A nanobody against a DUF1255 family protein

The starting design is a nanobody (VHH) modelled against several strands and adjoining loops of a DUF1255 family protein from Bacteroidota. All structures and binding effects described here are computed, and none is measured.

Target: MFKLRRYHGDRVQSLTYEQNGEAASVGIMSPGEYEFGAMEKETTTVCSGEIAVKVGNETEWKTYKKGETFVVPSHTNFKMKVTGMSTYFCKYGE

Starting design: EVQLVESGGGLVQPGRSLTLSCAASGFTSSNSRSGWYRQAPGKQRELVAAIKDEDIFYIDSVRGRFTISRDNAKNSIYLQMNSLRPEDTALYYCARRGPKGKVAGGKIYWGQGTQVTVSS

Predicted complex (target, then binder):
Amino acid sequence: MFKLRRYHGDRVQSLTYEQNGEAASVGIMSPGEYEFGAMEKETTTVCSGEIAVKVGNETEWKTYKKGETFVVPSHTNFKMKVTGMSTYFCKYGE
Amino acid sequence: EVQLVESGGGLVQPGRSLTLSCAASGFTSSNSRSGWYRQAPGKQRELVAAIKDEDIFYIDSVRGRFTISRDNAKNSIYLQMNSLRPEDTALYYCARRGPKGKVAGGKIYWGQGTQVTVSS
Repeated sequence: MFKLRRYHGDRVQSLTYEQNGEAASVGIMSPGEYEFGAMEKETTTVCSGEIAVKVGNETEWKTYKKGETFVVPSHTNFKMKVTGMSTYFCKYGE
Repeated sequence: EVQLVESGGGLVQPGRSLTLSCAASGFTSSNSRSGWYRQAPGKQRELVAAIKDEDIFYIDSVRGRFTISRDNAKNSIYLQMNSLRPEDTALYYCARRGPKGKVAGGKIYWGQGTQVTVSS
């Protein structure tokens, strides 16, 4: 079973699912800047477009392109910024 | 505007009990994921117990000794800590996930922490 998640006025949406006991999601982001919280460690791979990210208290944006992966530790807030439509795949947990 | 305030920490002997409280203000969402975390000196912050709706989680080292509970009318969560051990010494934080959807992405809010010290 999967669940639709909507964020920031539907400008970010994802389908979250579980496979073999592991949680994952696929998502799409419209241009914009968004703040999120990670309760569990999140390992995110960019599927299309580019996503700029600031994790926790970082002061500089780091940009990730198709095929690149970034990690947000558990209990950590982070920001994402995109200038074009971008998609991602996210795994939760260790 | 959103504020979490922990209380109830202190210095106690092994085997004693403490009750931690976390009062929230500025939140309008009920049933959001809430939890207690702790951080000992030189260690990473770790989850201790969490509650969402009727689902409750504890780490193995506290199961059977700690009980998390929630009072939605007081917008508060609690952690009853029984049979305290020196290894439970840490700064204890409550955390609560903020609103999602139209305006936000579920940002995590933290209190400032309350110290629990278990020592003879």

Residues are numbered sequentially along each chain, not by an antibody scheme. The binder engages mainly through CDR3, its third hypervariable loop, whose backbone hydrogen-bonds to target His8 and Gly9. In that loop, Lys107 pairs with target Glu35, Lys100 lies near target Arg5, and Arg97 and Ile108 meet target Gly37 and Met39. Arg33 of CDR1 also rests on target Met39, and framework Tyr37 lies against target His75.

1. The first mutant changes binder lysine 52 to aspartate, lysine 100 to arginine and glycine 105 to serine. It ranks better and becomes the baseline. In CDR2, Lys52 has no steady partner, whereas Asp52 forms a salt bridge with target Arg5. Position 100 leaves target Tyr7 and the like-charged Arg5, and position 105 gives up a backbone hydrogen bond to target His8. Binder Arg33 gains a salt bridge with target Glu40, and binder Tyr37 engages target Met39. Better charge matching around Arg5 is a plausible cause, though no edit is tested alone.

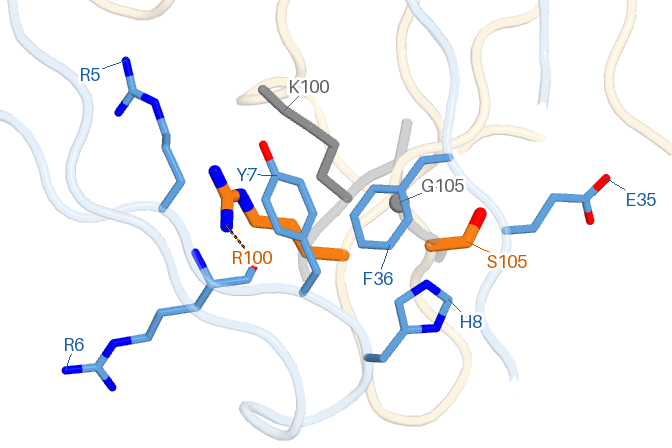
Glycine 105 to serine and lysine 100 to arginine, with old side chains gray, new ones orange, and target residues including Arg5, Tyr7 and His8 blue. The close-ups each come from a single predicted structure, whose polar contacts are dashed; the text goes by what most predictions agree on, which may be fewer bonds.

2. Changing serine 105 to arginine is predicted to be strongly deleterious. The small CDR3 serine only grazes target Tyr7, His8 and Glu35, and with arginine the binder cannot be placed reliably. There may be too little room for a long side chain.

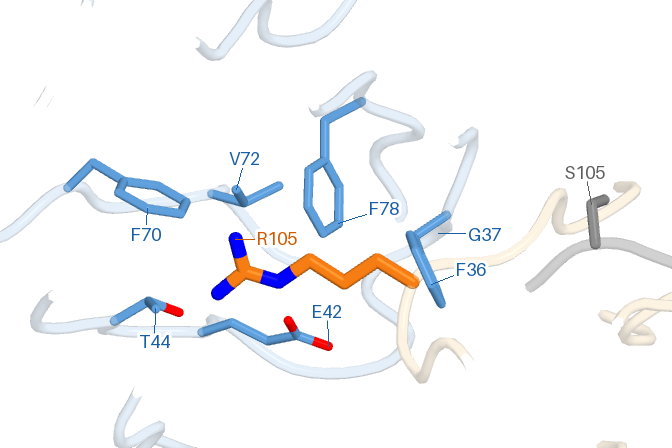
Serine 105 to arginine, overlaid on the baseline pose, with target Phe36, Gly37 and Phe78.

3. With lysine 107 to asparagine, the modelled interaction gets much weaker. This CDR3 lysine lies along target Glu35 and Asn77, while the mutant has no dependable binding position. Asparagine probably lacks the reach and positive charge that suit the glutamate.

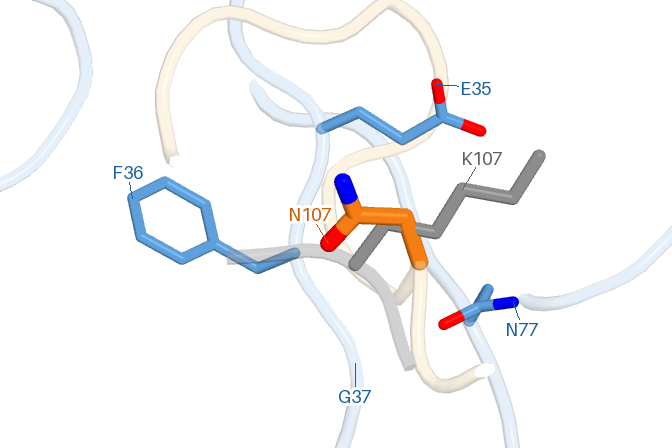
Lysine 107 to asparagine, overlaid on the baseline pose, with target Glu35 and Asn77.

4. Serine 105 to histidine together with lysine 107 to asparagine ranks far worse. The binder's placement is uncertain, so the contacts around target Glu35 cannot be followed. Asn107 alone is enough for such a result; His105 does not rescue it, and its own effect is unknown.

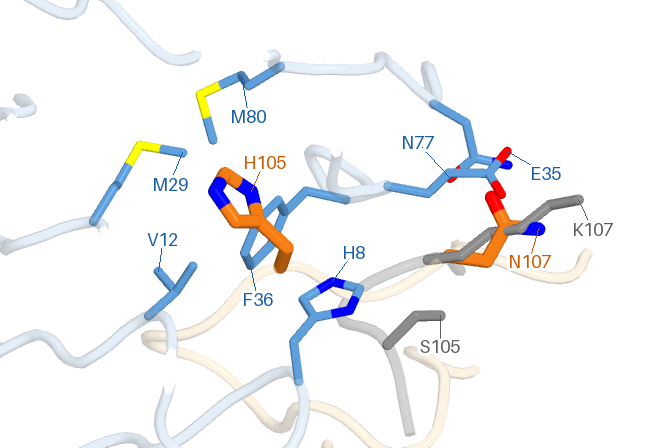
Serine 105 to histidine and lysine 107 to asparagine, overlaid on the baseline pose, with target His8, Glu35 and Asn77.

5. Arginine 33 to valine, glycine 35 to phenylalanine and glycine 106 to leucine give a much poorer predicted binder. In the baseline, Arg33 pairs with target Glu40, Gly35 of CDR1 skims target Met39, and Gly106 bonds to the backbone of target Glu35 and Gly37. The mutant yields no trustworthy arrangement. Lost charge or crowding at either glycine site could be responsible.

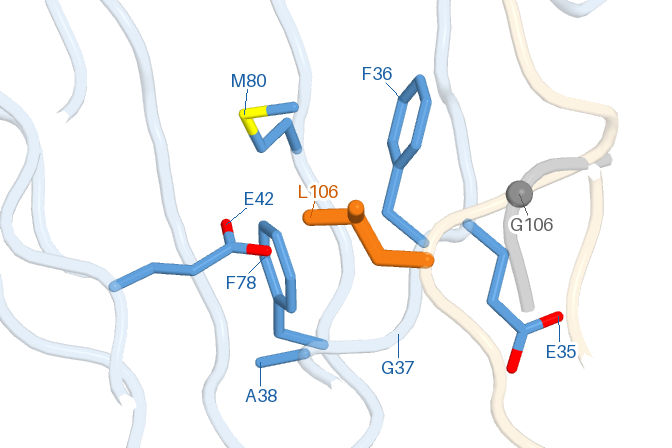
Glycine 106 to leucine, overlaid on the baseline pose, with target Glu35, Phe36 and Gly37.

6. Glycine 106 to alanine with lysine 107 to arginine is predicted to stabilize the complex, and both edits are carried forward. Ala106 keeps the backbone bonds to target Glu35 and Gly37 and adds packing against target Tyr7 and Phe36. Arg107 still lies along target Glu35 and Asn77 and forms a salt bridge with the glutamate. Nearby, binder Ser105 gains a hydrogen bond to target Glu35, and binder Gly101 to target Arg6. A methyl group beside aromatic rings and a farther-reaching cation may both help.

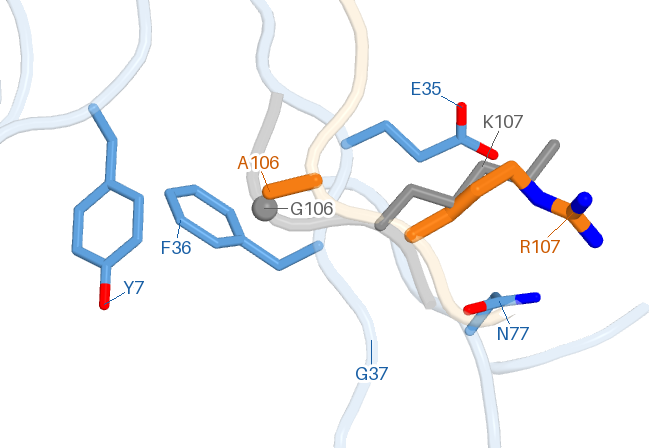
Glycine 106 to alanine and lysine 107 to arginine, with target Tyr7, Glu35, Phe36 and Asn77.

7. The edit of serine 34 to methionine, in CDR1, ranks far worse. Either residue makes only glancing contact with target Met39, so the contacts do not explain the result.

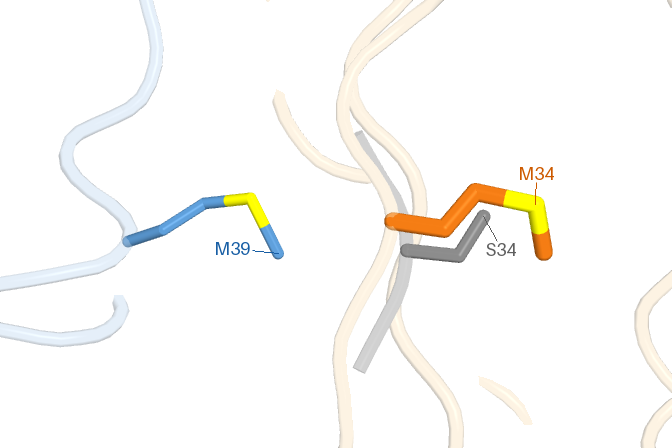
Serine 34 to methionine, with target Met39.

8. Changing valine 103 to aspartate is predicted to be beneficial, and this mutant is the new baseline. The CDR3 valine merely brushes target His8, whereas aspartate forms a salt bridge with target Arg11. Binder Lys102 gains a backbone bond to target Gly9, and framework Leu47 meets target Glu40. The gain likely comes from replacing a little-used hydrophobic group with a complementary charge.

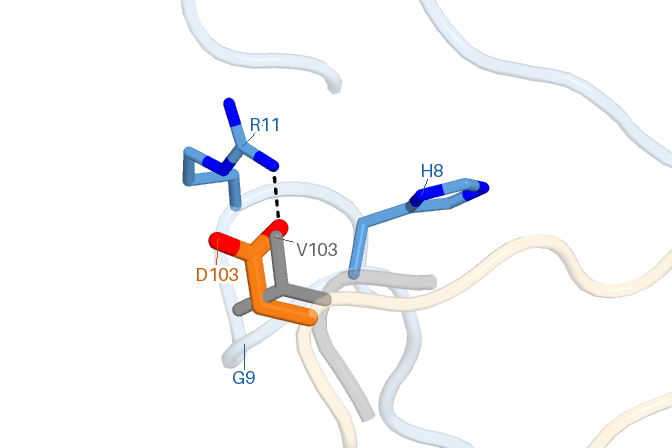
Valine 103 to aspartate, with target His8, Gly9 and Arg11.

9. With aspartate 103 to threonine, the modelled interaction gets weaker. The salt bridge to target Arg11 disappears, leaving faint contact with target His8 and Gly9. Threonine is polar but uncharged, which suggests that polarity alone cannot replace the carboxylate.

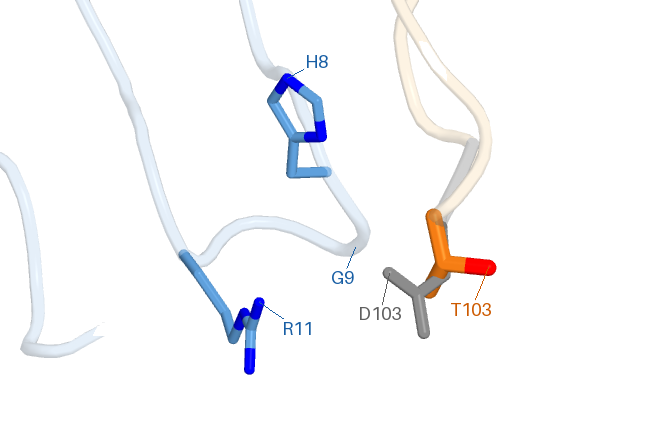
Aspartate 103 to threonine, with target His8, Gly9 and Arg11.

10. Aspartate 52 to glutamine plus lysine 102 to proline is predicted to destabilize the complex greatly. Gln52 scarcely contacts target Arg5, the aspartate's salt-bridge partner. Pro102 retains the backbone bonds to target His8 and Gly9, but binder Arg100 and Gly101 lose contacts with target Tyr7 and Arg6, respectively. The missing charge, a loop constrained by proline, or both may be the cause.

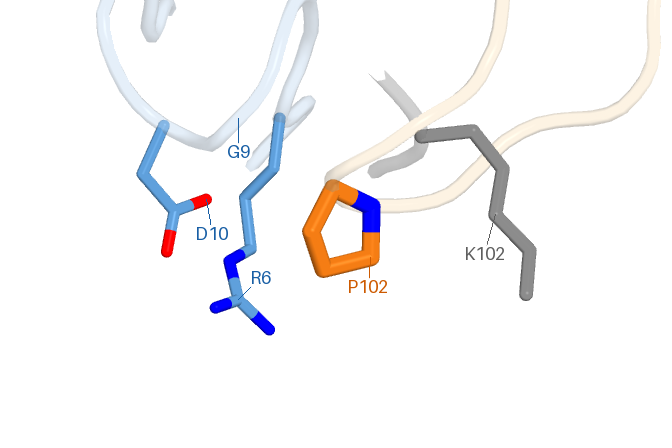
Lysine 102 to proline, with target Arg6, Gly9 and Asp10.

11. Changing arginine 33 to asparagine makes a much poorer predicted binder. Arginine lies across target Met39 and pairs with target Glu40; with asparagine, no reliable complex emerges. A short, neutral side chain presumably fills neither role.

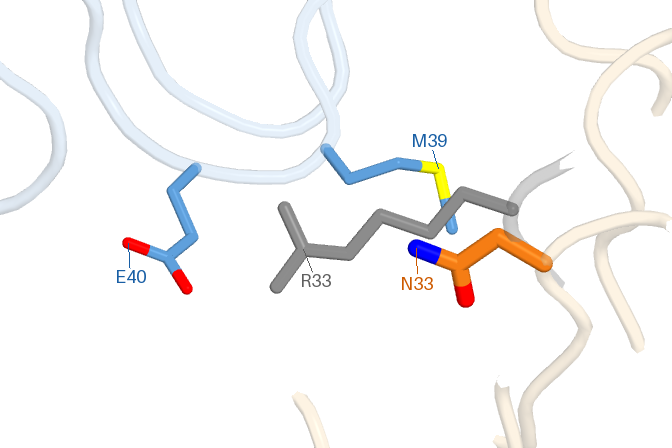
Arginine 33 to asparagine, with target Met39 and Glu40.

12. The mutant carrying arginine 100 to isoleucine ranks far worse. In the current baseline, Arg100 rests against target Arg5 and Tyr7 despite the like charge of Arg5. Ile100 only grazes target Arg6, and binder Gly101 and Lys102 lose backbone bonds to target Arg6, His8 and Gly9. A new salt bridge from binder Asp53 to target Lys3 does not compensate. The branched isoleucine may distort the loop, costing more than any relief from repulsion.

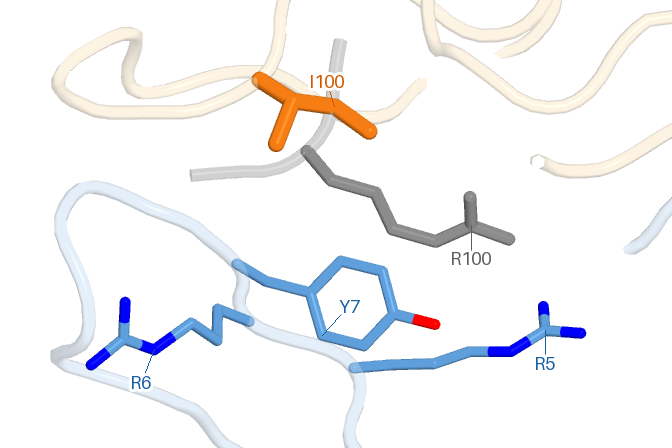
Arginine 100 to isoleucine, with target Arg5, Arg6 and Tyr7.

13. Isoleucine 108 to threonine is predicted to be strongly deleterious. The isoleucine nestles among target Gly37, Ala38, Met39 and His75, with its backbone bonded to target Asn77, while the mutant's position is unresolved. Threonine is similarly branched but smaller and polar, so this site appears to need hydrophobic bulk.

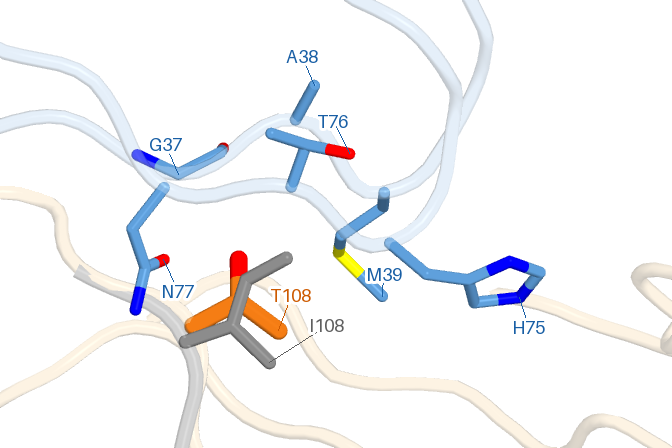
Isoleucine 108 to threonine, with target Gly37, Ala38, Met39 and His75.

14. Arginine 33 to lysine, lysine 102 to serine and alanine 104 to glycine are together predicted to be neutral, and the baseline stays. Lys33 preserves the contacts with target Met39 and Glu40, and Ser102 the backbone bonds to target His8 and Gly9. Position 104 loses its bond to target His8, and binder Asp103 its bridge to target Arg11, perhaps offset by new contacts from binder Arg97 to target Tyr7 and Gly37. Either long cation seems to serve at position 33.

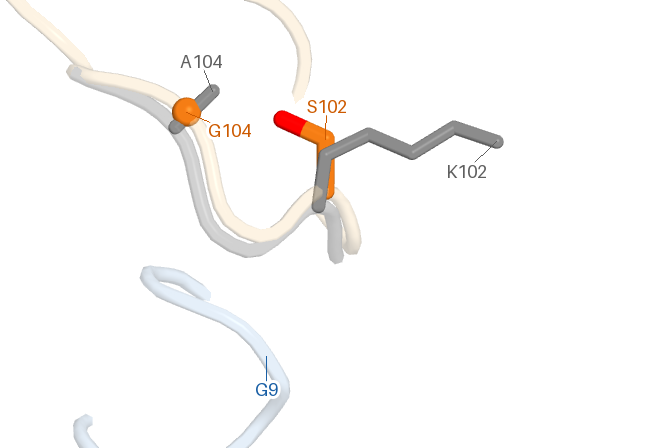
Lysine 102 to serine and alanine 104 to glycine, with target Gly9.

15. With serine 34 to lysine, aspartate 103 to threonine and isoleucine 108 to valine, the modelled interaction gets much weaker. Lys34, like serine, hardly meets target Met39. Thr103 gives up target Arg11, and the shorter Val108 no longer reaches target Ala38 and His75. Thr103 alone costs less, so one or both of the other edits probably add to the loss.

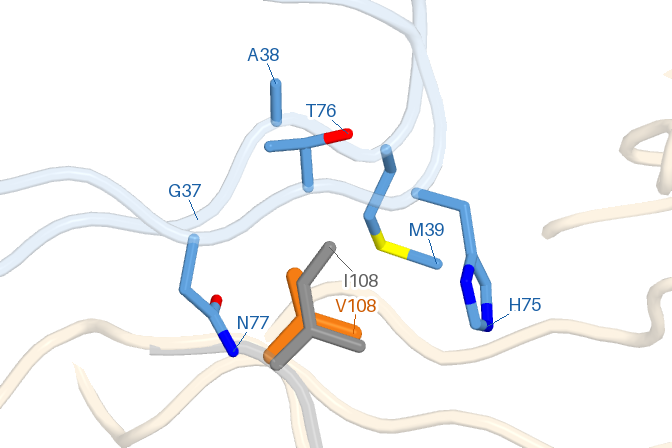
Isoleucine 108 to valine, with target Gly37, Ala38, Met39 and His75.

16. The combination of arginine 97 to glutamine, lysine 102 to asparagine and aspartate 103 to glutamine ranks worse. Gln97 keeps the hydrogen bond to target Gly37 but leaves target Met39. Asn102 loses the backbone bonds to target His8 and Gly9, Gln103 lacks the bridge to target Arg11, and binder Ile108 parts from target His75. Any of these losses along CDR3 may contribute.

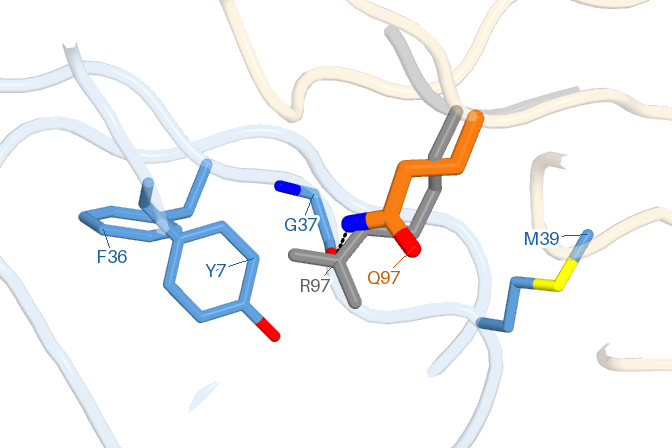
Arginine 97 to glutamine, with target Tyr7, Gly37 and Met39.

The best design is mutant 8, which ranks far better than the start and has a confidently predicted interface. It carries Asp52, Arg100, Asp103, Ser105, Ala106 and Arg107.

Final design: EVQLVESGGGLVQPGRSLTLSCAASGFTSSNSRSGWYRQAPGKQRELVAAIDDEDIFYIDSVRGRFTISRDNAKNSIYLQMNSLRPEDTALYYCARRGPRGKDASARIYWGQGTQVTVSS

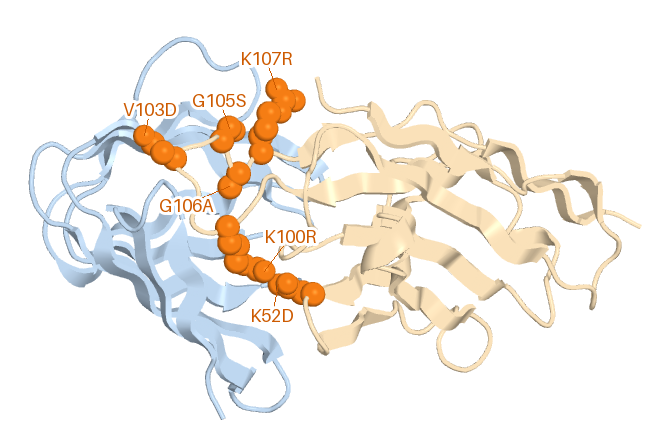
The whole final complex, with the target pale blue, the binder pale orange and side chains that differ from the start as orange spheres.

The predictions favor a binder whose CDR3 backbone bonds to both target Arg6 to Gly9 and target Glu35 to Gly37. Within that loop they favor arginine at 100, small residues at 105 and 106, a long cation at 107 beside target Glu35, and isoleucine at 108 against target Met39 and His75. Binder Arg97 and Tyr37 add packing on target Met39. Around this core, the preferred charges complement the target: arginine or lysine at binder position 33 for target Glu40, and aspartates at binder positions 52 and 103 for target Arg5 and Arg11, although Asp52 is only tested alongside other edits.

The predictions disfavor short polar replacements at binder positions 33, 107 and 108, isoleucine at 100, removal of either aspartate, and large side chains at 34 or 105. Those two serines show that a residue making little contact does not necessarily mark a place where a larger one will help.